# Fitting an antibody to a VOC family protein

How do you grip a surface where charged groups sit right beside small, greasy ones? Charges need polar partners to replace the water they lose, while nonpolar patches need a close fit. That is the problem at this site on a VOC family protein from Pseudomonadota, and our binder is an antibody Fv. Every structure and effect here comes from a prediction model, so real binding may differ.

The target: MEFHQGRLIDHVHLRVRDLDASREFYQAVLGALGRRFTHEGEDFFASDELYVDAADRYESRVHLAFQAADHDAVERFYEAGLAHGGRDNGVPGERNYHPGYYACFLLDPDGNNIEAVYHGPTKRSADEIVVEG

The starting Fv: VH: EVQLQESGPSLVKPSQTLSLTCSVTGDINEFYAWSWIRKFPGNKLEYMGYILAFGKTNYHPSLKSRISITRDTSKNQYYLQLNSVTTEDTATYYCARGNMKYWGQGTSVTVSS VL: DIVLTQSPATLSVTPGDSVSLSCRASQSVRGALHWYQQKSHESPRLLIKYAKTLDSGIPSRFSGSGSGTDFTLSINSVETEDFGMYFCQQLYSSSKTFGGGTKLEIK

Predicted structure:
């Protein structure tokens, strides 16, 4: 069976309690996936569709999943997060969502459920959207 | 398939700095983490620390004050420095790729005057 | 620091026997535990990752079970190449502690 997963979400904005703690965590887990922050400053950081800054009146509560290229990337993500302020919420392993679904789960410093997932061999029709300015 | 090879001195005097090199060939990726582990006489293993993609490190708390793990990605080499060694640092030293599937063959280091 | 206690220290068996090796953690490591084999003059070999997942290339006679503080490595019908040292390792804390090992030897 084949299913298709598009890009519906343009961006995600996380409002966090402790930006420095979140910066440490996300730099480590995204680095494990081969990603760098695309922009950052004293009061924010961003990586592609993800933007993170300090909460004003409320903090985000969300489950987010990041794409991983293989089993090793899922495992690197998990171990990096544990070493850099994350907490275990599910070791790397197969999940019953569909055959080949391999994922791990971490709680970030705010308690958001952060997943890395490898779906097995996939095809990608496009890598990015180019905005002309 | 990846190959790891430790190198460095086999004898180091107390109070000196132990410096070891892990040279890596084959399946190499800048996003992999690289760990150092040692095995003491009597078959006790100790995880020492790692260096992660983009240079982030994590060290065993008991070694944090005297260990340094660094890298030279242009040479595919990863370095261990352990300061102020004592005879208790006598061990076989291994490097390994992050998930510990791939290990070097180990290098024996004796700390003795 | 999380201490892993392996038992027994030595296990003497005949090829064909089935065995279980124990690893107990001083506090919960949830599922973050690996098992390794090390034969004389060889580097450690990863067998089981995250308590239960067999690493690629490892024979199916090996299996892992447990979570929290109590973990078991099982070998169904020991073969002559299985003799050697077995270590558990927790990845839950930054010390990533190893157990003291169990020696599996021929009776």
């Amino acid at each position: 069976m084949e299913f298709h997963q598009g890009r519906l979400i343009d961006h995600v904005h996380l409002r966090v309690r402790d930006l420095d703690a979140s910066r440490e965590f996300y730099q480590a887990v995204l680095g494990a996936l081969g990603r760098r922050f695309t922009h950052e400053g004293e009061d924010f950081f961003a990586s592609d569709e993800l933007y993170v800054d300090a909460a004003d009146r409320y903090e985000s509560r969300v489950h987010l999943a990041f794409q991983a290229a293989d089993h090793d990337a899922v495992e690197r993500f998990y171990e990096a997060g544990l070493a850099h302020g994350g907490r275990d919420n599910g070791v790397p392993g197969e999940r019953n969502y569909h055959p080949g679904y391999y994922a791990c789960f971490l709680l970030d410093p705010d308690g958001n459920n952060i997943e890395a997932v490898y779906h097995g061999p996939t095809k990608r029709s496009a890598d990015e959207i180019v905005v002309e300015g | 398939e990846v190959q790891l090879q430790e190198s460095g001195p086999s004898l180091v005097k107390p109070s000196q700095t132990l410096s070891l090199t892990c040279s890596v060939t084959g399946d190499i990726n800048e996003f992999y983490a690289w760990s150092w582990i040692r095995k003491f006489p009597g078959n006790k293993l100790e995880y020492m620390g790692y260096i992660l993609a983009f240079g982030k490190t994590n060290y065993h708390p008991s070694l944090k004050s005297r260990i340094s793990i660094t890298r030279d990605t242009s040479k595919n080499q990863y370095y261990l420095q352990l300061n102020s060694v004592t005879t208790e640092d006598t061990a076989t030293y291994y490097c390994a790729r992050g998930n510990m599937k791939y290990w070097g063959q180990g290098t024996s280091v004796t700390v003795s005057s | 620091d999380i201490v892993l206690t392996q038992s027994p220290a030595t296990l003497s068996v005949t090829p064909g026997d089935s065995v279980s090796l124990s690893c107990r953690a001083s506090q919960s490591v949830r599922g973050a535990l690996h098992w390794y084999q090390q034969k004389s003059h060889e580097s450690p070999r990863l067998l089981i990752k995250y308590a239960k997942t067999l690493d690629s290339g490892i024979p199916s006679r090996f299996s892992g079970s447990g979570s929290g503080t109590d973990f078991t490595l099982s070998i169904n019908s020991v073969e002559t190449e299985d003799f050697g040292m077995y270590f558990c390792q927790q990845l839950y804390s930054s010390s990533k502690t190893f157990g003291g090992g169990t020696k599996l030897e021929i009776k």

H: and L: mark the antibody's heavy and light chains, and residues without a prefix belong to the target. Numbering runs sequentially along each chain rather than following an antibody scheme.

At the outset, the heavy chain meets helical residues, including Ala28, Asp72, Arg76 and Ala83, while the light chain covers Glu75, Tyr78, Asp88 and Val91. We compare each step with the parent, the best design so far.

## Step 1: L:R30S + L:A32L + L:S94P

With these three substitutions, computed binding goes down sharply. In CDR-L1, serine gives up the salt bridge from L:Arg30 to Asp88, although L:Leu32 adds nonpolar contact with Tyr78, Leu82 and Val91. Position L:94 stays clear of the target, and H:Tyr50 loses its hydrogen bond to His84. The polar losses may outweigh the new packing, but we cannot separate the causes.

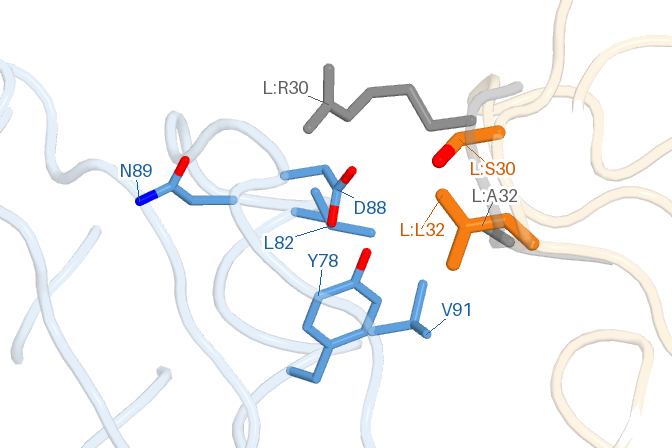
L:A32L and L:R30S beside Tyr78, Leu82, Asp88 and Val91, with old side chains gray, new ones orange and target residues blue. The close-ups each come from a single predicted structure, whose polar contacts are dashed; some don't hold up in repeat predictions, and the text doesn't count them.

## Step 2: H:A33D + H:L52F + L:R30T

This combination is a much poorer predicted binder. H:Phe52 keeps leucine's contacts with Ala28 and Ala80 and adds Gly31, but the pose shifts and H:Lys56 lets go of Gln27. H:Asp33 only grazes Arg76, forming no salt bridge, while L:Thr30 touches Asp88 without arginine's charge pairing. We keep the parent.

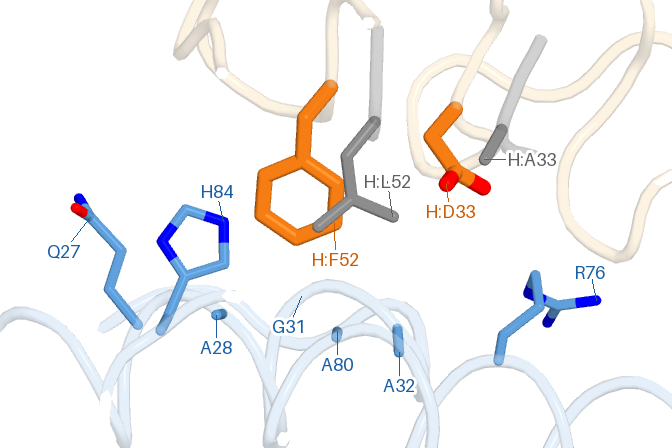
H:L52F and H:A33D near Ala28, Gly31, Arg76 and Ala80.

## Step 3: H:A53Q + H:G98R

The pair is predicted to destabilize the complex severely. H:Gln53 loses alanine's faint contact with Gly31. In CDR-H3, H:Arg98 gains a salt bridge and a backbone hydrogen bond to Glu79, which sounds attractive. Yet the pose moves, and H:Tyr50 releases Ala83 and His84. Making room for arginine where there was only glycine may cost more than it returns.

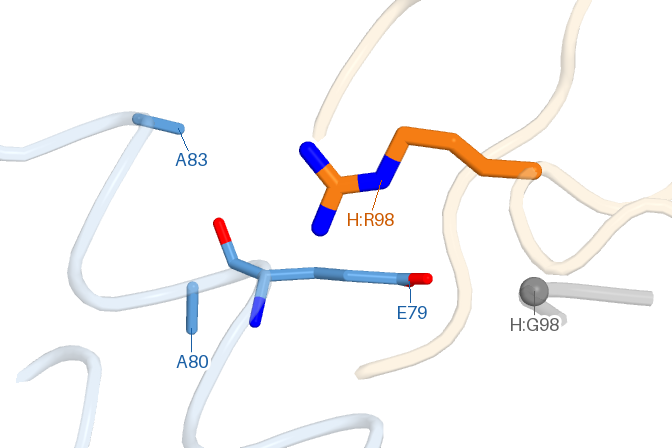
H:G98R with Glu79, Ala80 and Ala83.

## Step 4: H:Y32W

Computed binding goes up with H:Y32W. In CDR-H1, tyrosine rests against Arg76, whereas tryptophan reaches Asp72 as well. Its broader ring plausibly covers more of this helix, and aromatic faces suit arginine's flat charged group. The pose adjusts, moving H:Phe31 from Gly34 onto Gly31 and Ala32. This is our new parent.

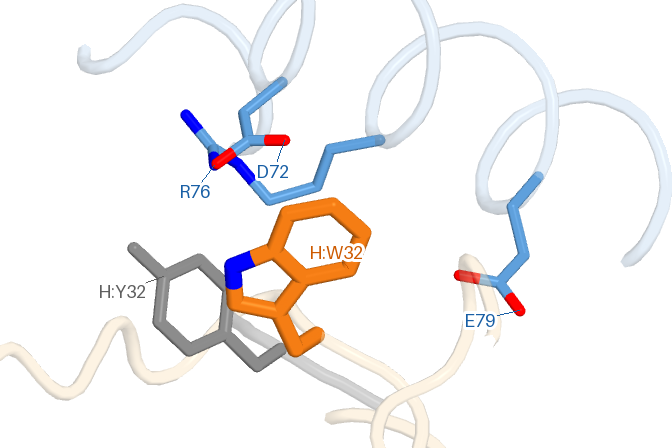
H:Y32W beside Asp72 and Arg76, with the old binder laid onto the new pose.

## Step 5: H:N29Q + H:Y50F + H:R97Y

These substitutions give a poorer predicted binder. H:Phe50 sits more firmly against Ala83, but H:Gln29 loses asparagine's contact with Arg76, and H:Tyr97 gives up arginine's salt bridge to Asp72. H:Trp32 also leaves Asp72, so a looser hold on this helix is a reasonable explanation.

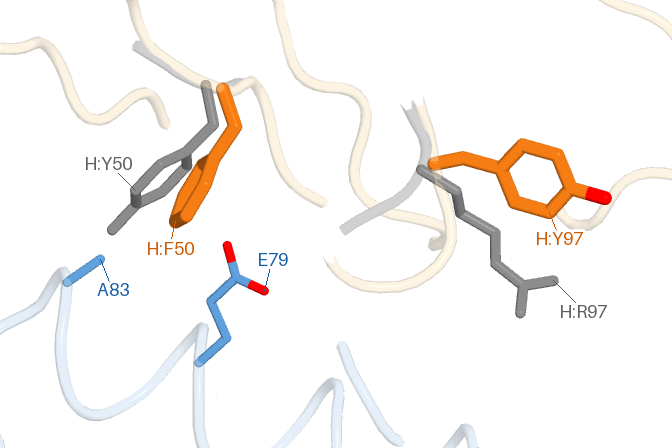
H:Y50F and H:R97Y with Glu79 and Ala83, the old binder laid onto the new pose.

## Step 6: L:S94L

L:S94L leaves computed binding essentially unchanged. Neither serine nor leucine makes lasting contact from this CDR-L3 position, so the added nonpolar surface has no target partner. The parent stays.

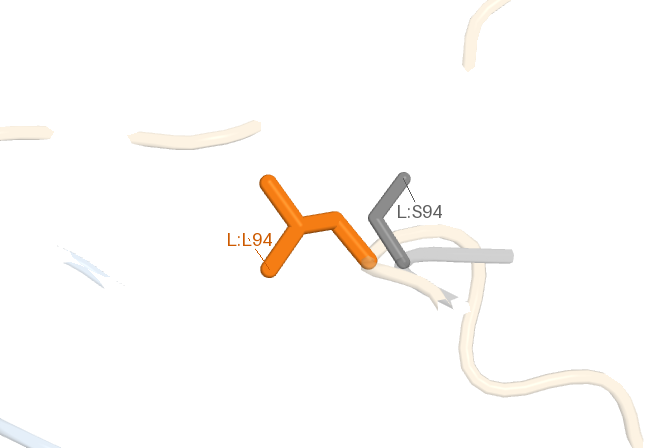
L:S94L, with no target residue close enough to draw.

## Step 7: H:Y50H + L:R30H + L:Y50W

Here computed binding goes down a long way. H:His50 loses a marginal contact with Ala83, and L:His30 offers Asp88 a hydrogen bond in place of a salt bridge. In CDR-L2, L:Trp50 retains tyrosine's contacts with Tyr78, Val91 and Pro92 but drops Glu75. The bigger ring gains no partner, though any of the three changes could be responsible.

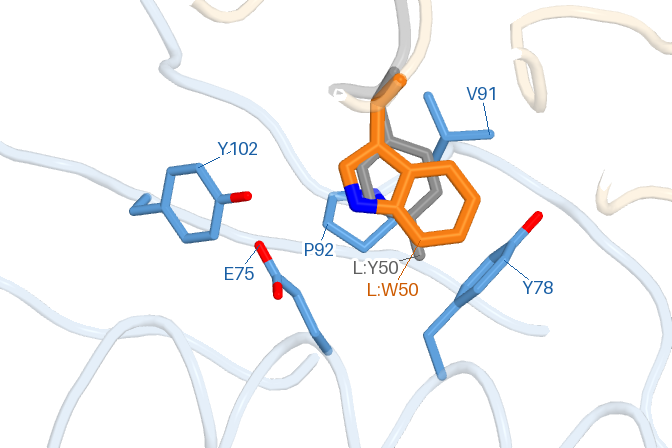
L:Y50W among Glu75, Tyr78, Val91 and Pro92.

## Step 8: H:N29D + H:F31R + L:G31D

The result is a far poorer predicted binder. H:Asp29 loses contact with Arg76 despite its complementary charge. H:Arg31 abandons phenylalanine's seat on Gly31 and Ala32 and lies near Arg76, where like charges probably repel. L:Asp31 does reach Val91, but a carboxylate is an awkward partner for valine.

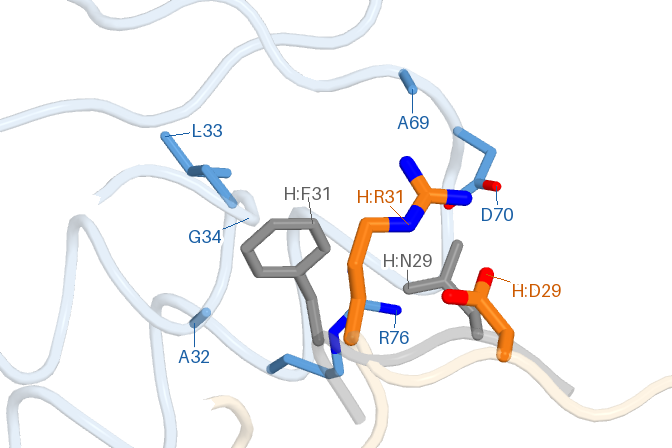
H:F31R and H:N29D near Ala32, Gly34 and Arg76, with the old binder laid onto the new pose.

## Step 9: L:G31A + L:A32V

Together, these are predicted to stabilize the complex. The old glycine and alanine only brush Val91. Now both positions settle against it, and L:Val32 also meets Tyr78, so modest nonpolar additions seem to fill spare space. Elsewhere, H:Trp32 gains Glu75 and the H:Ala33 backbone hydrogen-bonds to Glu79, though L:Lys96 loses its salt bridge there. We carry both substitutions forward.

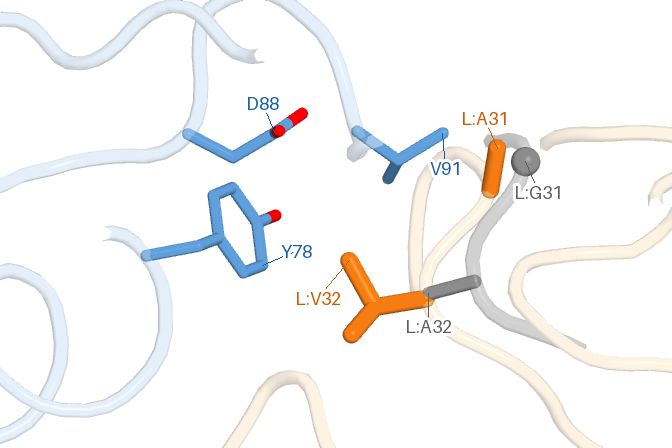
L:A32V and L:G31A beside Tyr78 and Val91.

## Step 10: H:W32Y + L:R30S

Computed binding goes down steeply with this pair. Tryptophan spans Asp72, Glu75 and Arg76, but tyrosine keeps only Asp72. L:Ser30 trades the Asp88 salt bridge for a hydrogen bond. Both chains change their hold, so this step alone cannot assign the loss.

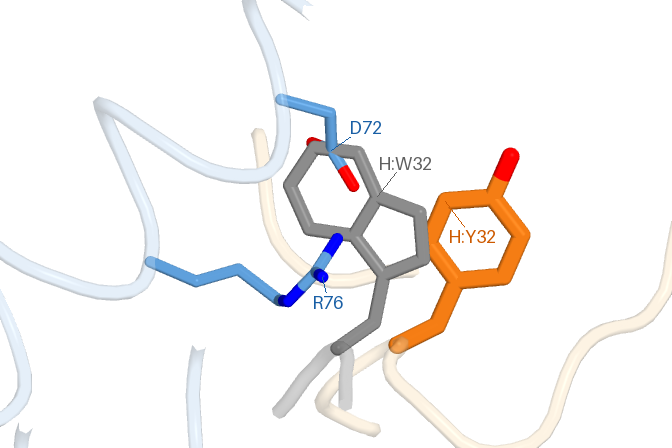
H:W32Y with Asp72 and Arg76, the old binder laid onto the new pose.

## Step 11: H:W32Y

On its own, H:W32Y is predicted to destabilize the complex greatly. This time tyrosine holds only Arg76, while H:Asn29 loses Arg76 and H:Phe31 loses Ala32. The reversal is therefore enough to explain the previous result, and we can infer that tryptophan helps seat the whole loop.

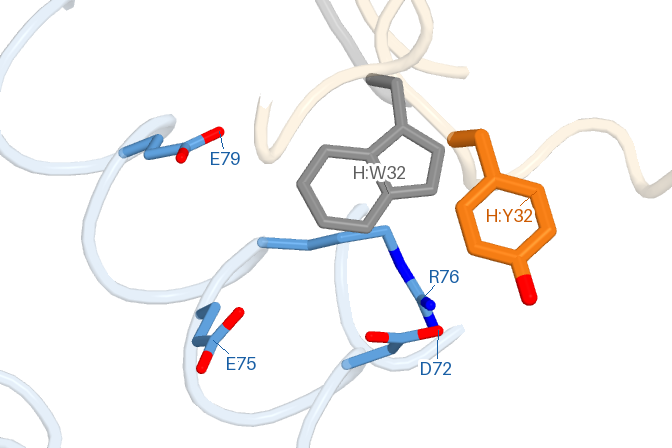
H:W32Y near Asp72, Glu75, Arg76 and Glu79.

## Step 12: H:F31Q + H:A33H + L:R30K

This trio makes a much poorer predicted binder. H:Gln31 hydrogen-bonds to Arg76 but leaves Gly31 and Ala32. H:His33 loses the backbone hydrogen bond to Glu79, and L:Lys30, though positive, touches Asp88 without a salt bridge. As in step 8, a polar replacement for H:Phe31 accompanies a loss, suggesting that the small helix residues prefer a ring.

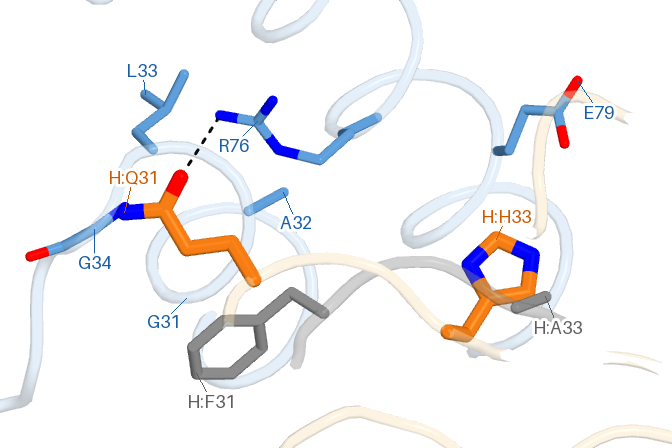
H:F31Q and H:A33H around Gly31, Ala32, Arg76 and Glu79.

## Step 13: H:W32K + H:Y50F + L:T53L

With these changes, computed binding goes down heavily. H:Lys32 forms a salt bridge with Asp72 but also brings positive charge close to Arg76. The pose shifts, and H:Phe31 slips off Gly31 and Ala32. H:Phe50 firms up against Ala83 and L:Leu53 reaches Tyr102, apparently too little to offset the disturbance in CDR-H1.

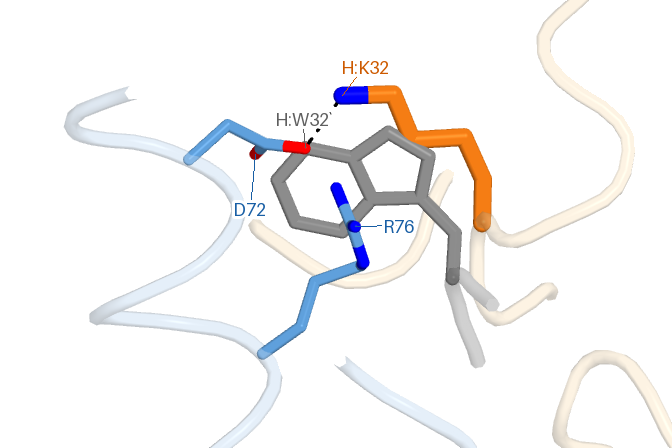
H:W32K with Asp72 and Arg76, the old binder laid onto the new pose.

## Step 14: H:L52D + L:D55L

Computed binding stays about level for this pair. In CDR-H2, leucine's packing against Ala83 and His84 gives way to an aspartate hydrogen bond with His84, perhaps an even trade. Position L:55 has no lasting target contact with either side chain. We keep the parent from step 9.

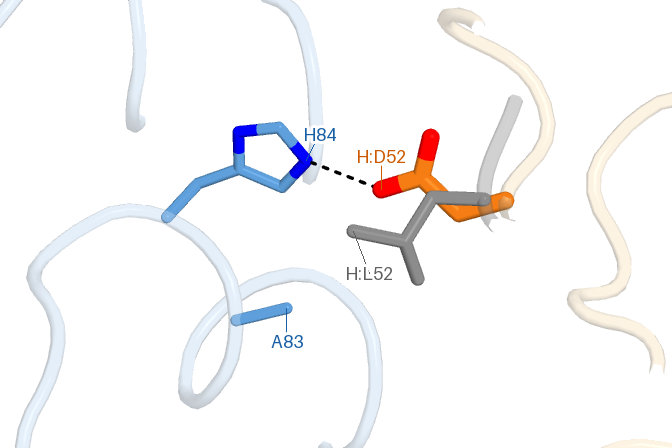
H:L52D beside Ala83 and His84.

## Step 15: H:L52D + L:R30N + L:Y92L

This combination is a better predicted binder and becomes the parent. H:Asp52 again hydrogen-bonds to His84, and H:Asn99 regains its hydrogen bond to Asp72. L:Asn30 replaces the Asp88 salt bridge with a hydrogen bond while staying in close contact, and L:Leu92, like tyrosine, only skims Asp88. Since step 14 also contains H:L52D, the light-chain changes may make the difference, but neither is isolated.

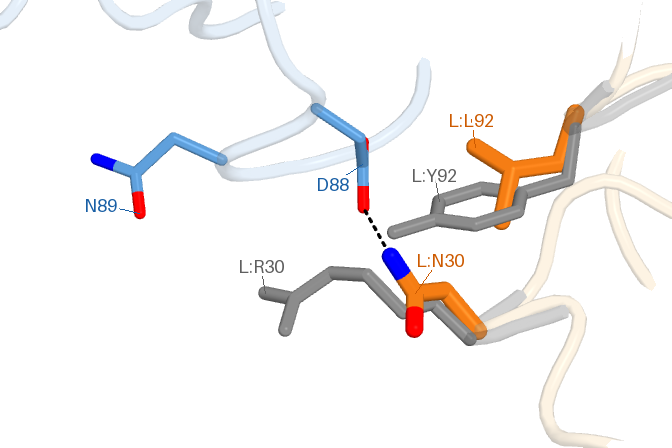
L:R30N and L:Y92L near Asp88 and Asn89.

## What this target wants

The best design overall comes from step 15 and carries H:Y32W + H:L52D + L:R30N + L:G31A + L:A32V + L:Y92L. It is a far better predicted binder than the start, with a confidently modelled interface.

The final Fv: VH: EVQLQESGPSLVKPSQTLSLTCSVTGDINEFWAWSWIRKFPGNKLEYMGYIDAFGKTNYHPSLKSRISITRDTSKNQYYLQLNSVTTEDTATYYCARGNMKYWGQGTSVTVSS VL: DIVLTQSPATLSVTPGDSVSLSCRASQSVNAVLHWYQQKSHESPRLLIKYAKTLDSGIPSRFSGSGSGTDFTLSINSVETEDFGMYFCQQLLSSSKTFGGGTKLEIK

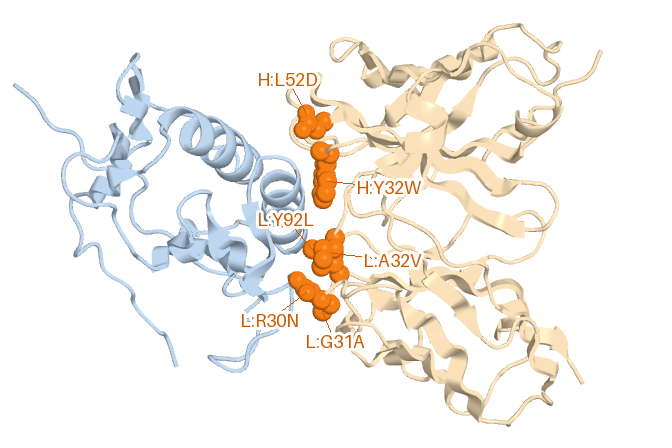
The final complex, with the target pale blue, the binder pale orange and side chains that differ from the start as orange spheres.

The predictions most clearly favor tryptophan at H:32, lying across Asp72 and Arg76. Around it, the best design keeps H:Phe31 over Gly31 and Ala32, H:Asn29 against Arg76, H:Arg97 paired with Asp72, and H:Asn99 hydrogen-bonded to Asp72 and Glu75.

At the Tyr78 and Val91 patch, they favor small nonpolar residues at L:31 and L:32 alongside L:Tyr50, with L:Lys49 pairing with nearby Glu75. Polar partners serve the edges: H:Lys56 for Glu24, aspartate at H:52 as an option for His84, and L:Asn30 for Asp88, where a salt bridge proves dispensable.

The predictions argue against tyrosine at H:32. More tentatively, because these changes come in groups, they discourage polar replacements for H:Phe31, positive charge beside Arg76, and bulky residues at H:33 or H:98. Above all, they favor additions that leave the neighboring contacts of CDR-H1 well seated.